# Mutating a helical minibinder against a cupin barrel protein

The target was a cupin 2 conserved barrel domain-containing protein from Mycoplasmopsis, and the sequence used may represent just one of its domains. The binding site lay on strands and adjoining loops, where lysines and an arginine surrounded a patch of nonpolar side chains. All structures and effects described here were predicted by computer, and none was measured.

Target sequence: MDKQISFLSTYNFTKFNFSNLKKGKEKFDLIYDSKNFYIQIIYSKKVNSSWMKNDTIENVFLLKGKAILEDENKNIIKMKKGDFLTIKEELKHKINWSSRKCIWIALHHK

Starting binder, 89 residues: NPEELSLDDALLLREEAEEYLRAGPSEAAIRRIGREYERRAGSEAARARVREKRRDLLALVPSPVRFVVEGALEDVEDDIDEAEARLAQ

Backbone model:
């Protein structure tokens, strides 16, 4: 297929219906995927997660809501709408609490 | 929708959150406010929200009470907007 020179697609996060999401859960929408990185929109509802880590760097903005995060070194971060956080590769972290309607945009390096 | 709130219940939950902000983070205040608003709630959906908020406030590490309540207020403002939209149709 020859080169495409048009707009590809759009995505809108503002119409998500949180009643479709179970409490304590997240929904991940992959909105861009390439060789070098991918971008997700993440919807979180009253999340208290397990400890987790990424193999690569994650850059995340909180678009809506509030959350409390903790890393393996006992650092606590309160995130609100508009906040940005870089999570370094291999850093263990968790969500201690999130509001019922919490939306993130995350860029993951590959 | 079992989580859907009437306008009256959404307004009650806003009042509850504002009361938490005024009263401060004592266990006695959290239990008193939770009991009062659970009694006043008009639906099981609203009562569940009251119990959840009380549980969160009693269980979280000391003193993020204001931050958690502010998050709950943001949630409830959306609930109010949704309830008003249903009434306007």
């Amino acid at each position: 297929m020859d080169k495409q020179i048009s707009f590809l697609s759009t995505y809108n996060f503002t119409k998500f219906n949180f009643s479709n999401l179970k409490k304590g859960k997240e929904k991940f929408d992959l909105i861009y995927d390439s060789k070098n990185f991918y971008i997700q929109i993440i919807y979180s509802k009253k999340v208290n997660s397990s400890w987790m880590k990424n193999d690569t760097i994650e850059n995340v903005f909180l678009l809506k809501g509030k959350a409390i995060l903790e890393d393996e070194n006992k650092n606590i971060i309160k995130m609100k709408k508009g906040d940005f956080l870089t999570i370094k590769e291999e850093l263990k972290h968790k969500i201690n609490w999130s509001s019922r309607k919490c939306i993130w945009i995350a860029l993951h390096h590959k | 929708n079992p989580e859907e709130l009437s306008l009256d219940d959404a307004l009650l939950l806003r009042e509850e959150a504002e009361e938490y902000l005024r009263a401060g983070p004592s266990e006695a205040a959290i239990r008193r406010i939770g009991r009062e608003y659970e009694r006043r709630a008009g639906s099981e959906a609203a009562r569940a929200r009251v119990r959840e908020k009380r549980r969160d406030l009693l269980a979280l590490v000391p003193s993020p009470v204001r931050f958690v309540v502010e998050g709950a207020l943001e949630d409830v403002e959306d609930d109010i907007d949704e309830a008003e939209a249903r009434l306007a149709q």

The starting binder faced the site mainly with its third and fourth helices. Its Phe67 and Val68 rested on the target's Trp97, with Phe67 also reaching the target's Lys66, Ile68 and Lys78. Around them, acidic binder residues formed salt bridges with the target's positive charges. Each round mutated the best binder so far, called the template, and was compared with it.

Round 1. Binder Arg49 in helix 3 had lain against the target's Arg100, despite their like charges, and Glu70 in helix 4 against the target's Lys66. The mutations Arg49→Pro and Glu70→Pro were together predicted to destabilize the complex, and the template was kept. The variant could not be placed reliably on the target. Proline lacks a backbone amide hydrogen and tends to break helices, so either mutation may have distorted the binding face.

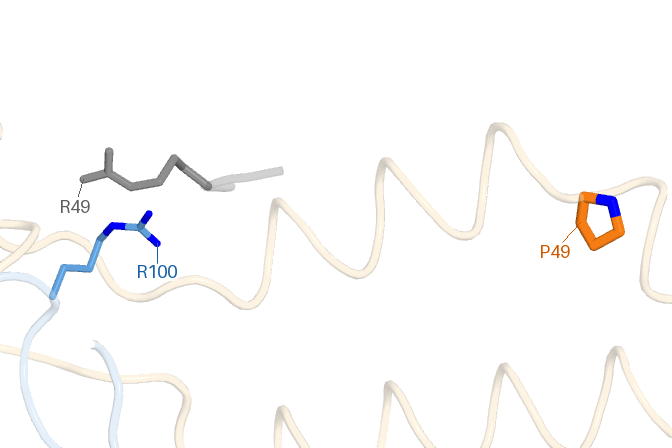
Arg49→Pro near target Arg100, with the variant laid onto the earlier design's pose; in the close-ups, old side chains are gray, new ones orange and target residues blue. Each close-up shows one of several predicted models, with close polar atoms joined by dashes; the text counts only contacts that most of the models share.

Round 2. Leu60→Val changed a binder loop residue with no stable target contact. Asp75→Tyr changed a helix 4 residue that had hydrogen-bonded to the backbone of the target's Arg100 and Lys101. The pair was expected to reduce affinity and was dropped. No trustworthy binding arrangement emerged. A compact carboxylate suits backbone amides in a loop, and a tyrosine ring probably could not do the same job, though Val60 may also have mattered.

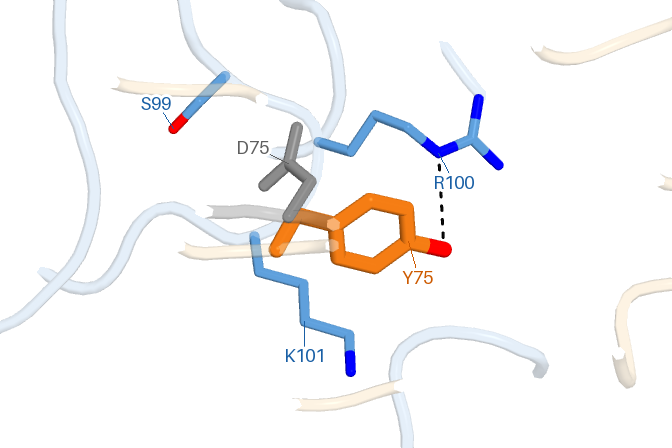
Asp75→Tyr beside target Ser99, Arg100 and Lys101.

Round 3. Lys53→Tyr in helix 3 and Ala72→His in helix 4 replaced binder residues that had no lasting contact with the target. The predicted effect was positive, and this variant became the template. Tyr53 grazed the target's Arg100, and His72 its Trp97. Elsewhere, binder Asp56 gained a hydrogen bond to that tryptophan, Pro64 met the target's Ile68 and Phe67 reached its Met79, while Asp79 lost a salt bridge to the target's Lys101. The new rings may have helped seat the binder on the nonpolar patch, but their separate contributions were unknown.

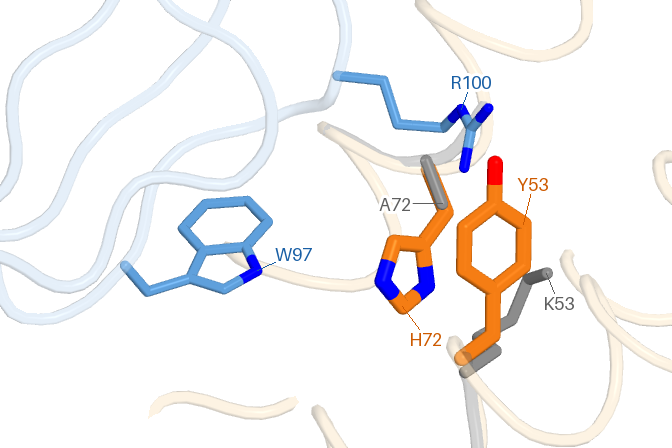
Lys53→Tyr and Ala72→His with target Trp97 and Arg100.

Round 4. Glu74→Lys and Asp75→Leu altered neighbors on binder helix 4. Glu74 had formed a salt bridge with the target's Lys66, while Asp75 had nestled against its Ser99 and Arg100 and bonded to the loop backbone there. The combination was predicted to be very harmful, so the template stayed. The variant's position on the target was left uncertain. Plausibly, Lys74 turned attraction into repulsion while Leu75 offered the backbone no hydrogen-bond partner.

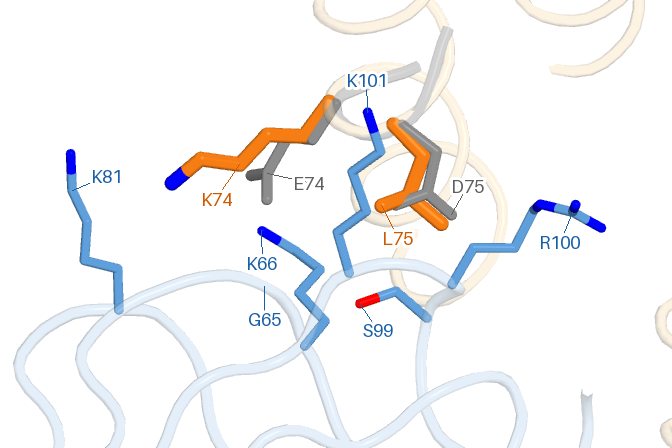
Glu74→Lys and Asp75→Leu, laid onto the earlier design's pose, with target Gly65, Lys66, Lys81, Ser99, Arg100 and Lys101.

Round 5. Tyr53→Gln and His72→Tyr revisited the binder residues that lightly touched the target's Arg100 and Trp97, respectively. Together they were predicted to destabilize the complex greatly and were discarded. No dependable model of the complex resulted. Such faint contacts did not readily explain so large an effect, although the loss of the ring at 53 or crowding by a larger one at 72 was possible.

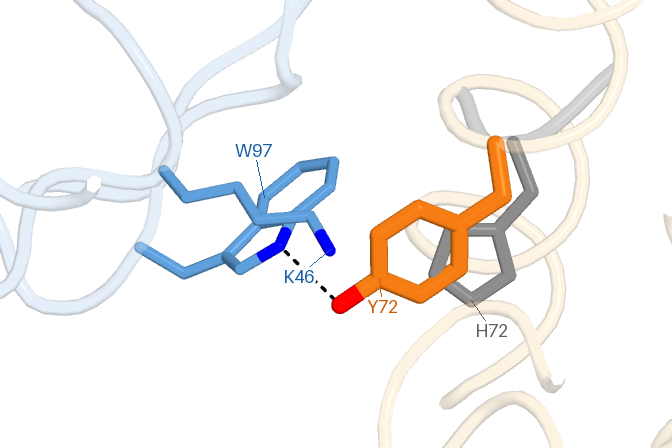
His72→Tyr near target Lys46 and Trp97.

Round 6. Glu70→Ser and Glu74→Lys changed binder residues that both met the target's Lys66, the first by packing and the second through a salt bridge. Affinity was expected to fall, and the template was retained. Ser70 stayed against Lys66 and hydrogen-bonded to it, and binder Glu52 gained packing with the target's Arg100, but Lys74 held no contact. The new hydrogen bond apparently did not make up for the lost charge pairing. Because Lys74 still allowed a defined complex here, Leu75 had probably added to the predicted damage in round 4.

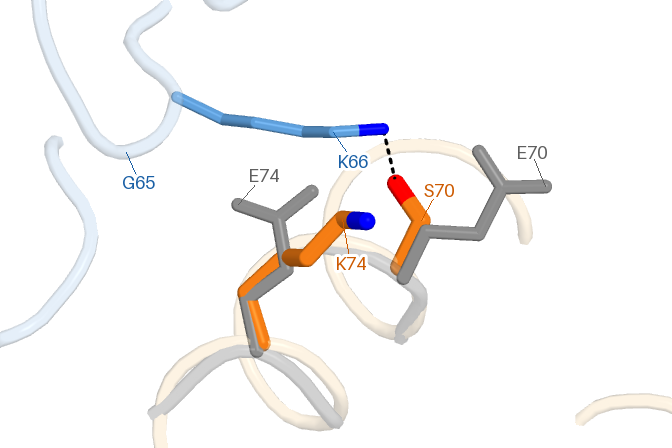
Glu70→Ser and Glu74→Lys with target Gly65 and Lys66.

Round 7. Asp75→Trp was made alone, at the binder residue that bonded to the backbone of the target's Arg100 and Lys101. The predicted effect was strongly negative, and aspartate was kept. The binder no longer had a well-defined place on the target. With the tyrosine and leucine variants, this suggested that the loop called for a small hydrogen-bond acceptor and had little use for nonpolar bulk.

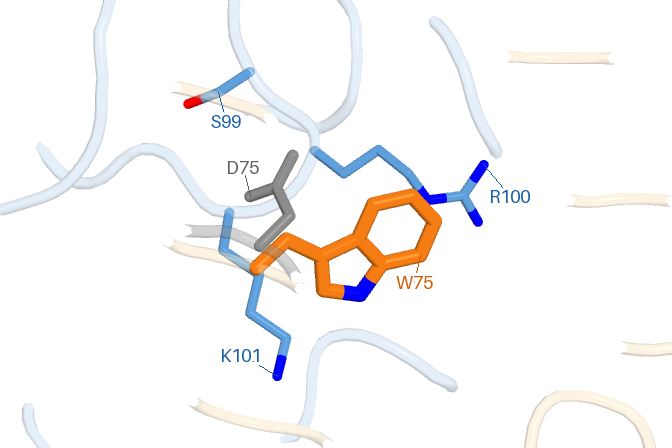
Asp75→Trp beside target Ser99, Arg100 and Lys101.

Round 8. Gly34→Ala in helix 2 and Val61→Asp in the loop before helix 4 changed binder residues with no persistent target contact. They were expected to enhance affinity greatly, and both entered the template. Neither new residue engaged the target, so contacts did not explain the gain. Alanine favors a helix more than glycine does, and aspartate could suit an exposed loop near a positively charged target. Either might have contributed.

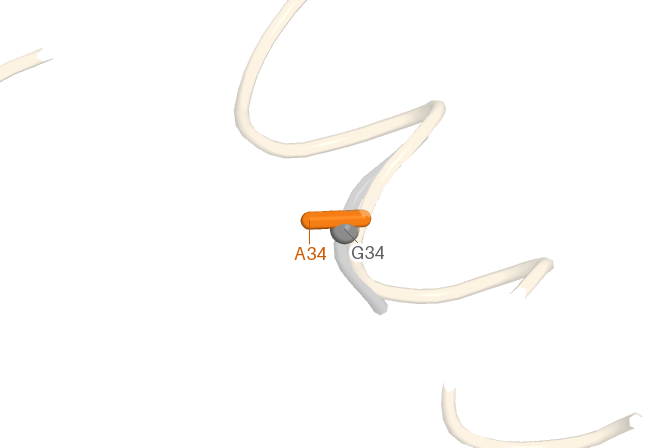
Gly34→Ala, with no target residue close enough to be drawn.

Round 9. Arg49→Asn and Glu52→Trp both fell in binder helix 3. Arg49 had lain against the target's Arg100, and Glu52 had formed salt bridges with its Lys23, Lys46 and Arg100. The pair was predicted to be highly harmful and was not adopted. Neither replacement kept hold of the target. Binder Asp79 picked up salt bridges to the target's Arg100 and Lys101, but Glu3 lost its bridge to Arg100, and Glu70 left the target's Lys66. Removing an acid from a cluster of positive charges was the likelier cause, though it was not isolated.

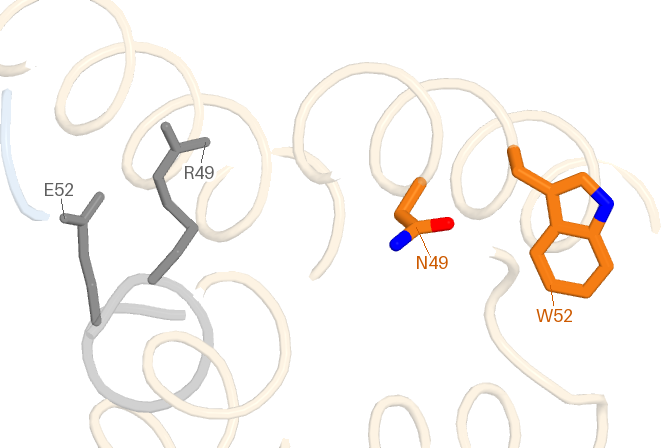
Arg49→Asn and Glu52→Trp, with the old binder laid onto the new pose and no target residue close enough to be drawn.

Round 10. Binder Leu60 had brushed the target's Ile68, and Glu70 had rested on its Lys66. Leu60→Lys with Glu70→Asp was predicted to destabilize the complex, leaving the template unchanged. Asp70 still met Lys66, but Lys60 made no stable contact. Binder Phe67 lost the target's Met79, while Asp79 regained its bridge to the target's Lys101. A lysine may have been ill suited to the edge of a nonpolar patch on a positive surface, or the shorter aspartate may have fitted less well.

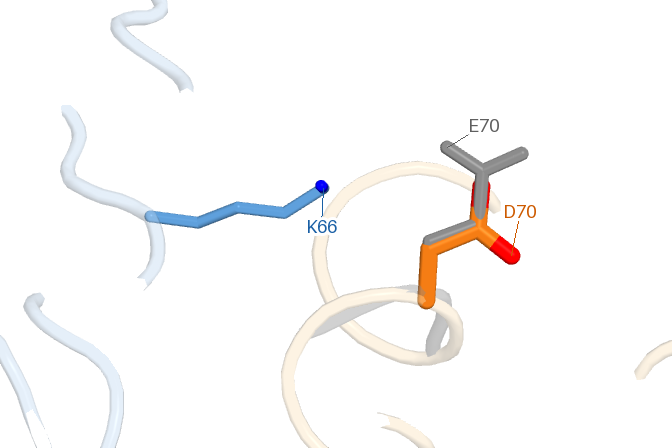
Glu70→Asp beside target Lys66.

Round 11. Asp56→Gln and Val68→Trp changed binder residues that both lay against the target's Trp97. Asp56 had also hydrogen-bonded to it and formed a salt bridge with the target's Lys46. A large reduction in affinity was expected, and neither mutation was kept. The prediction gave no credible placement for the binder. Glutamine removed a useful-looking charge, and tryptophan may have overfilled the space that valine had occupied.

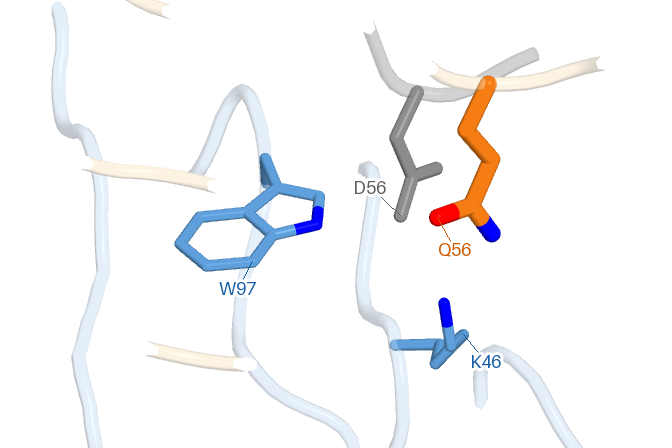
Asp56→Gln with target Lys46 and Trp97.

Round 12. Pro64→Leu, near the start of binder helix 4, replaced a residue that only skimmed the target's Ile68 and Lys78. It was predicted to stabilize the complex and joined the template. Leu64 settled against both residues, and binder Leu60 came to rest on the target's Trp97. Leucine's longer reach probably let it cover the isoleucine and the hydrocarbon stem of the lysine, extending the nonpolar contact around binder Phe67.

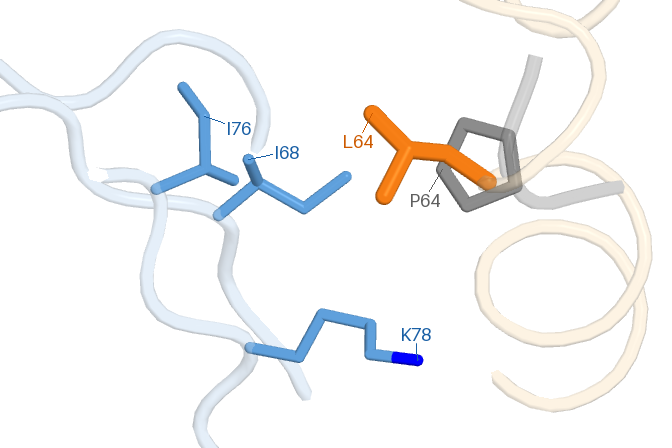
Pro64→Leu with target Ile68, Ile76 and Lys78.

Round 13. Glu70→Gln and Glu82→Val changed helix 4 residues that had, respectively, leaned on the target's Lys66 and formed a salt bridge with its Lys101. The pair was predicted to be harmless but offered no gain, so the template stood. Gln70 preserved the packing, whereas Val82 lost touch with the target. Neither charge seemed essential, perhaps because the bridge from binder Glu82 lay at the rim, where water weakens such pairs.

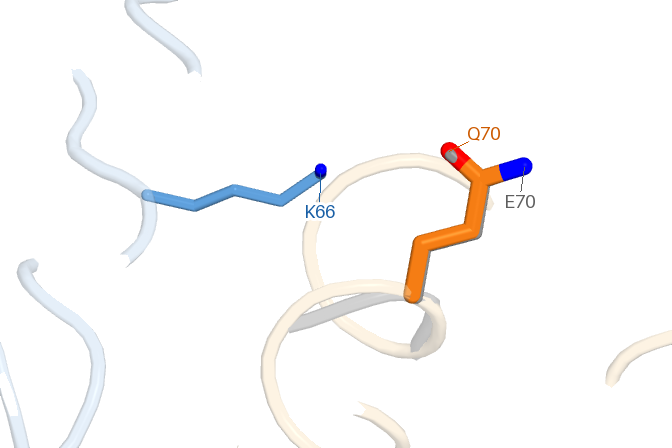
Glu70→Gln beside target Lys66.

Round 14. Asp56→Gln was now made alone, at the binder residue linked to the target's Lys46 and Trp97. Its predicted effect was negative, and aspartate remained. Gln56 only grazed those residues, without the salt bridge or hydrogen bond. Binder Leu60 also left Trp97, and Arg55 was no longer near the target's Lys23. The short, charged side chain seemed to serve both partners better. The milder outcome than in round 11 suggested that Trp68 had added harm there, although the templates differed.

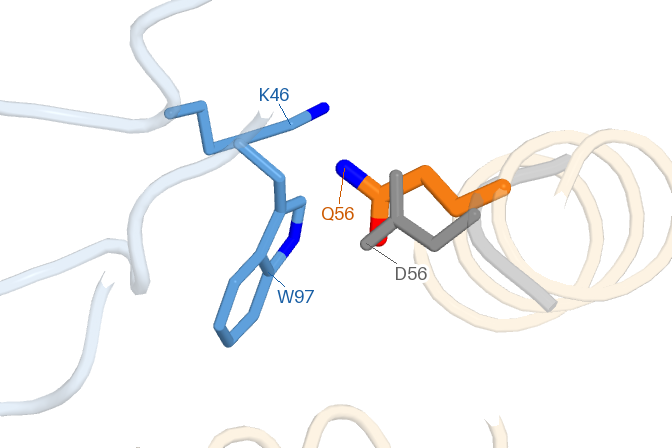
Asp56→Gln on its own, with target Lys46 and Trp97.

Round 15. Gly71→Leu added a side chain to binder helix 4 where glycine had lightly contacted the target's Lys66, Trp97 and Ser99. It was expected to reduce affinity sharply and was set aside. Leu71 pressed against Lys66 and Ser99, but binder Phe67 lost the target's Met79 and Trp97, and Arg55 moved away from its Lys23. Glycine probably allowed the helix to lie close, while leucine acted as a wedge. A new contact can cost better ones nearby.

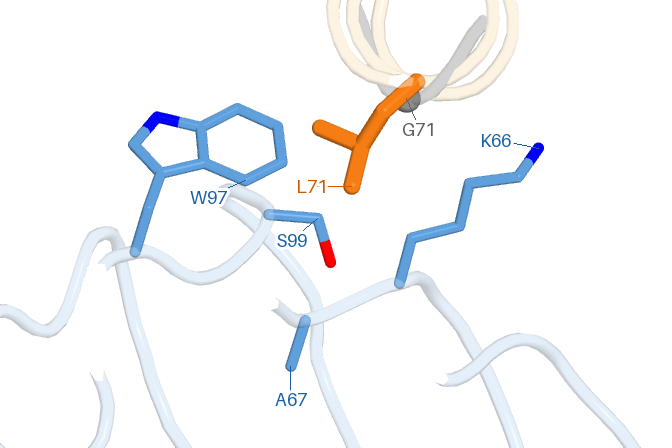
Gly71→Leu with target Lys66, Ala67, Trp97 and Ser99.

Round 16. Glu3→Arg and Glu52→Lys reversed charges on the binder. Glu3, near its N-terminus, had paired with the target's Lys45 and Arg100, and Glu52 with its Lys23, Lys46 and Arg100. The reversals were predicted to destabilize the complex severely, and the template was kept. Arg3 held no contact, and Lys52 scarcely reached Lys46. Binder Asp56 lost its bridge to that lysine, and Asp78 its packing on the target's Lys101. Repulsion from this positive region was the likely reason, with each mutation's share unknown.

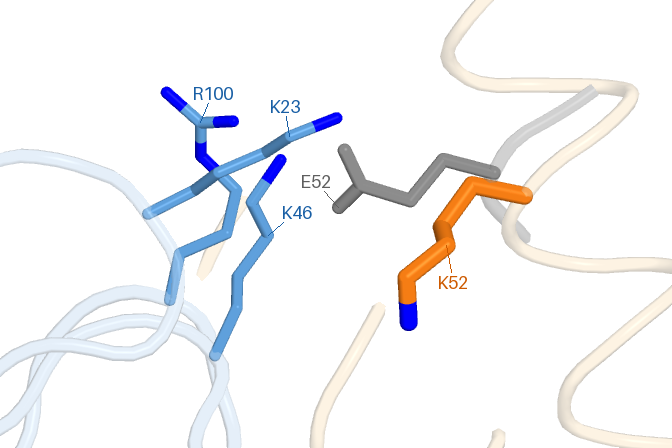
Glu52→Lys with target Lys23, Lys46 and Arg100.

Round 17. Glu70→Arg reversed the charge of the binder residue lying along the target's Lys66. The predicted effect was neutral, and the template was not replaced. Arg70 maintained that packing, although binder Leu60 lost contact with the target's Trp97. As with glutamine, a long side chain seemed sufficient here, whatever its charge. This pointed to Lys74 as the more probable liability in round 6, though serine was never tried alone.

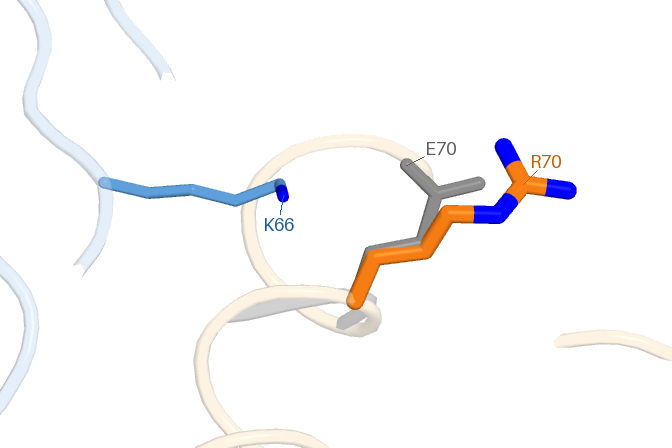
Glu70→Arg beside target Lys66.

Round 18. Val68→Asn put a polar side chain at a helix 4 position that rested on the target's Trp97. The mutation was predicted to be harmful, so valine stayed. Asn68 still met the tryptophan, as binder His72 now did more fully, while Leu60 shifted from it to the target's Ile68. Burying an amide against the ring probably cost more than burying valine. With round 11, this suggested a need for a compact nonpolar residue.

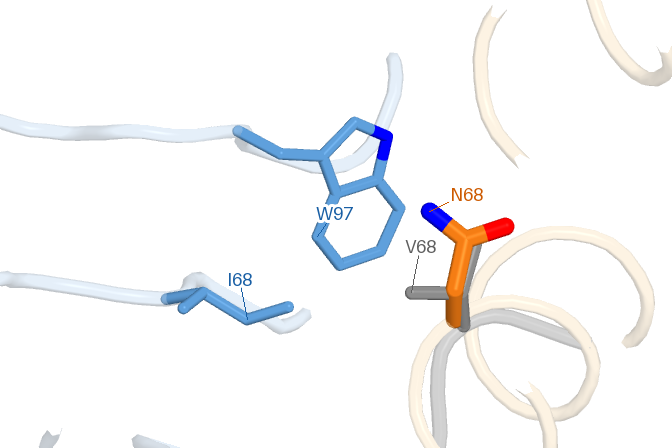
Val68→Asn with target Ile68 and Trp97.

The best design overall was the template from round 12, carrying Gly34→Ala, Lys53→Tyr, Val61→Asp, Pro64→Leu and Ala72→His. Its interface was modelled with confidence, and it was predicted to form a much more stable complex than the starting binder.

Final binder: NPEELSLDDALLLREEAEEYLRAGPSEAAIRRIAREYERRAGSEAARARVREYRRDLLALDPSLVRFVVEGHLEDVEDDIDEAEARLAQ

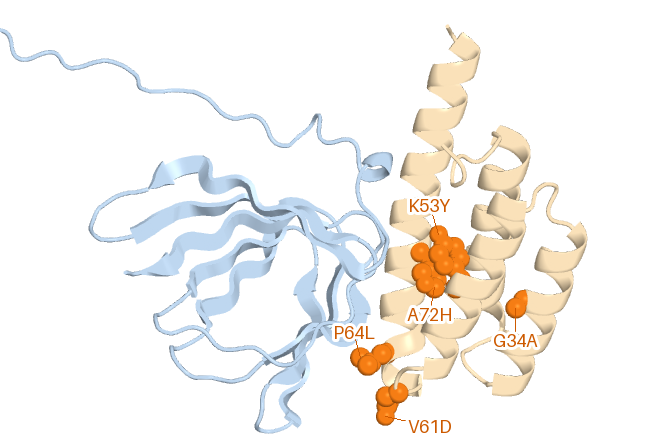
The whole final complex, with the target pale blue, the binder pale orange and side chains that differ from the start shown as orange spheres.

For this target, the predictions favored a close-fitting nonpolar center with acids around it. Binder Leu60, Leu64, Phe67 and Val68 covered the patch around the target's Ile68 and Trp97. Position 64 benefited from leucine's reach, 68 suited a small hydrophobic residue, and 71 was better left as glycine. The pairs Tyr53 with His72 and Ala34 with Asp61 were also favored, despite little or no direct contact.

Among the binder's acids, single mutations supported Asp75, against the backbone of the target's Arg100 and Lys101, and Asp56, against its Lys46 and Trp97. Paired mutations supported Glu52 and, less firmly, Glu3 and Glu74, all facing positive side chains. Binder position 70 accepted long side chains regardless of charge, and Glu82 appeared dispensable. The predictions argued against prolines in the middle of the binding helices, bulk at binder positions 68, 71 and 75, and positive charges in place of the acids that formed salt bridges with the target.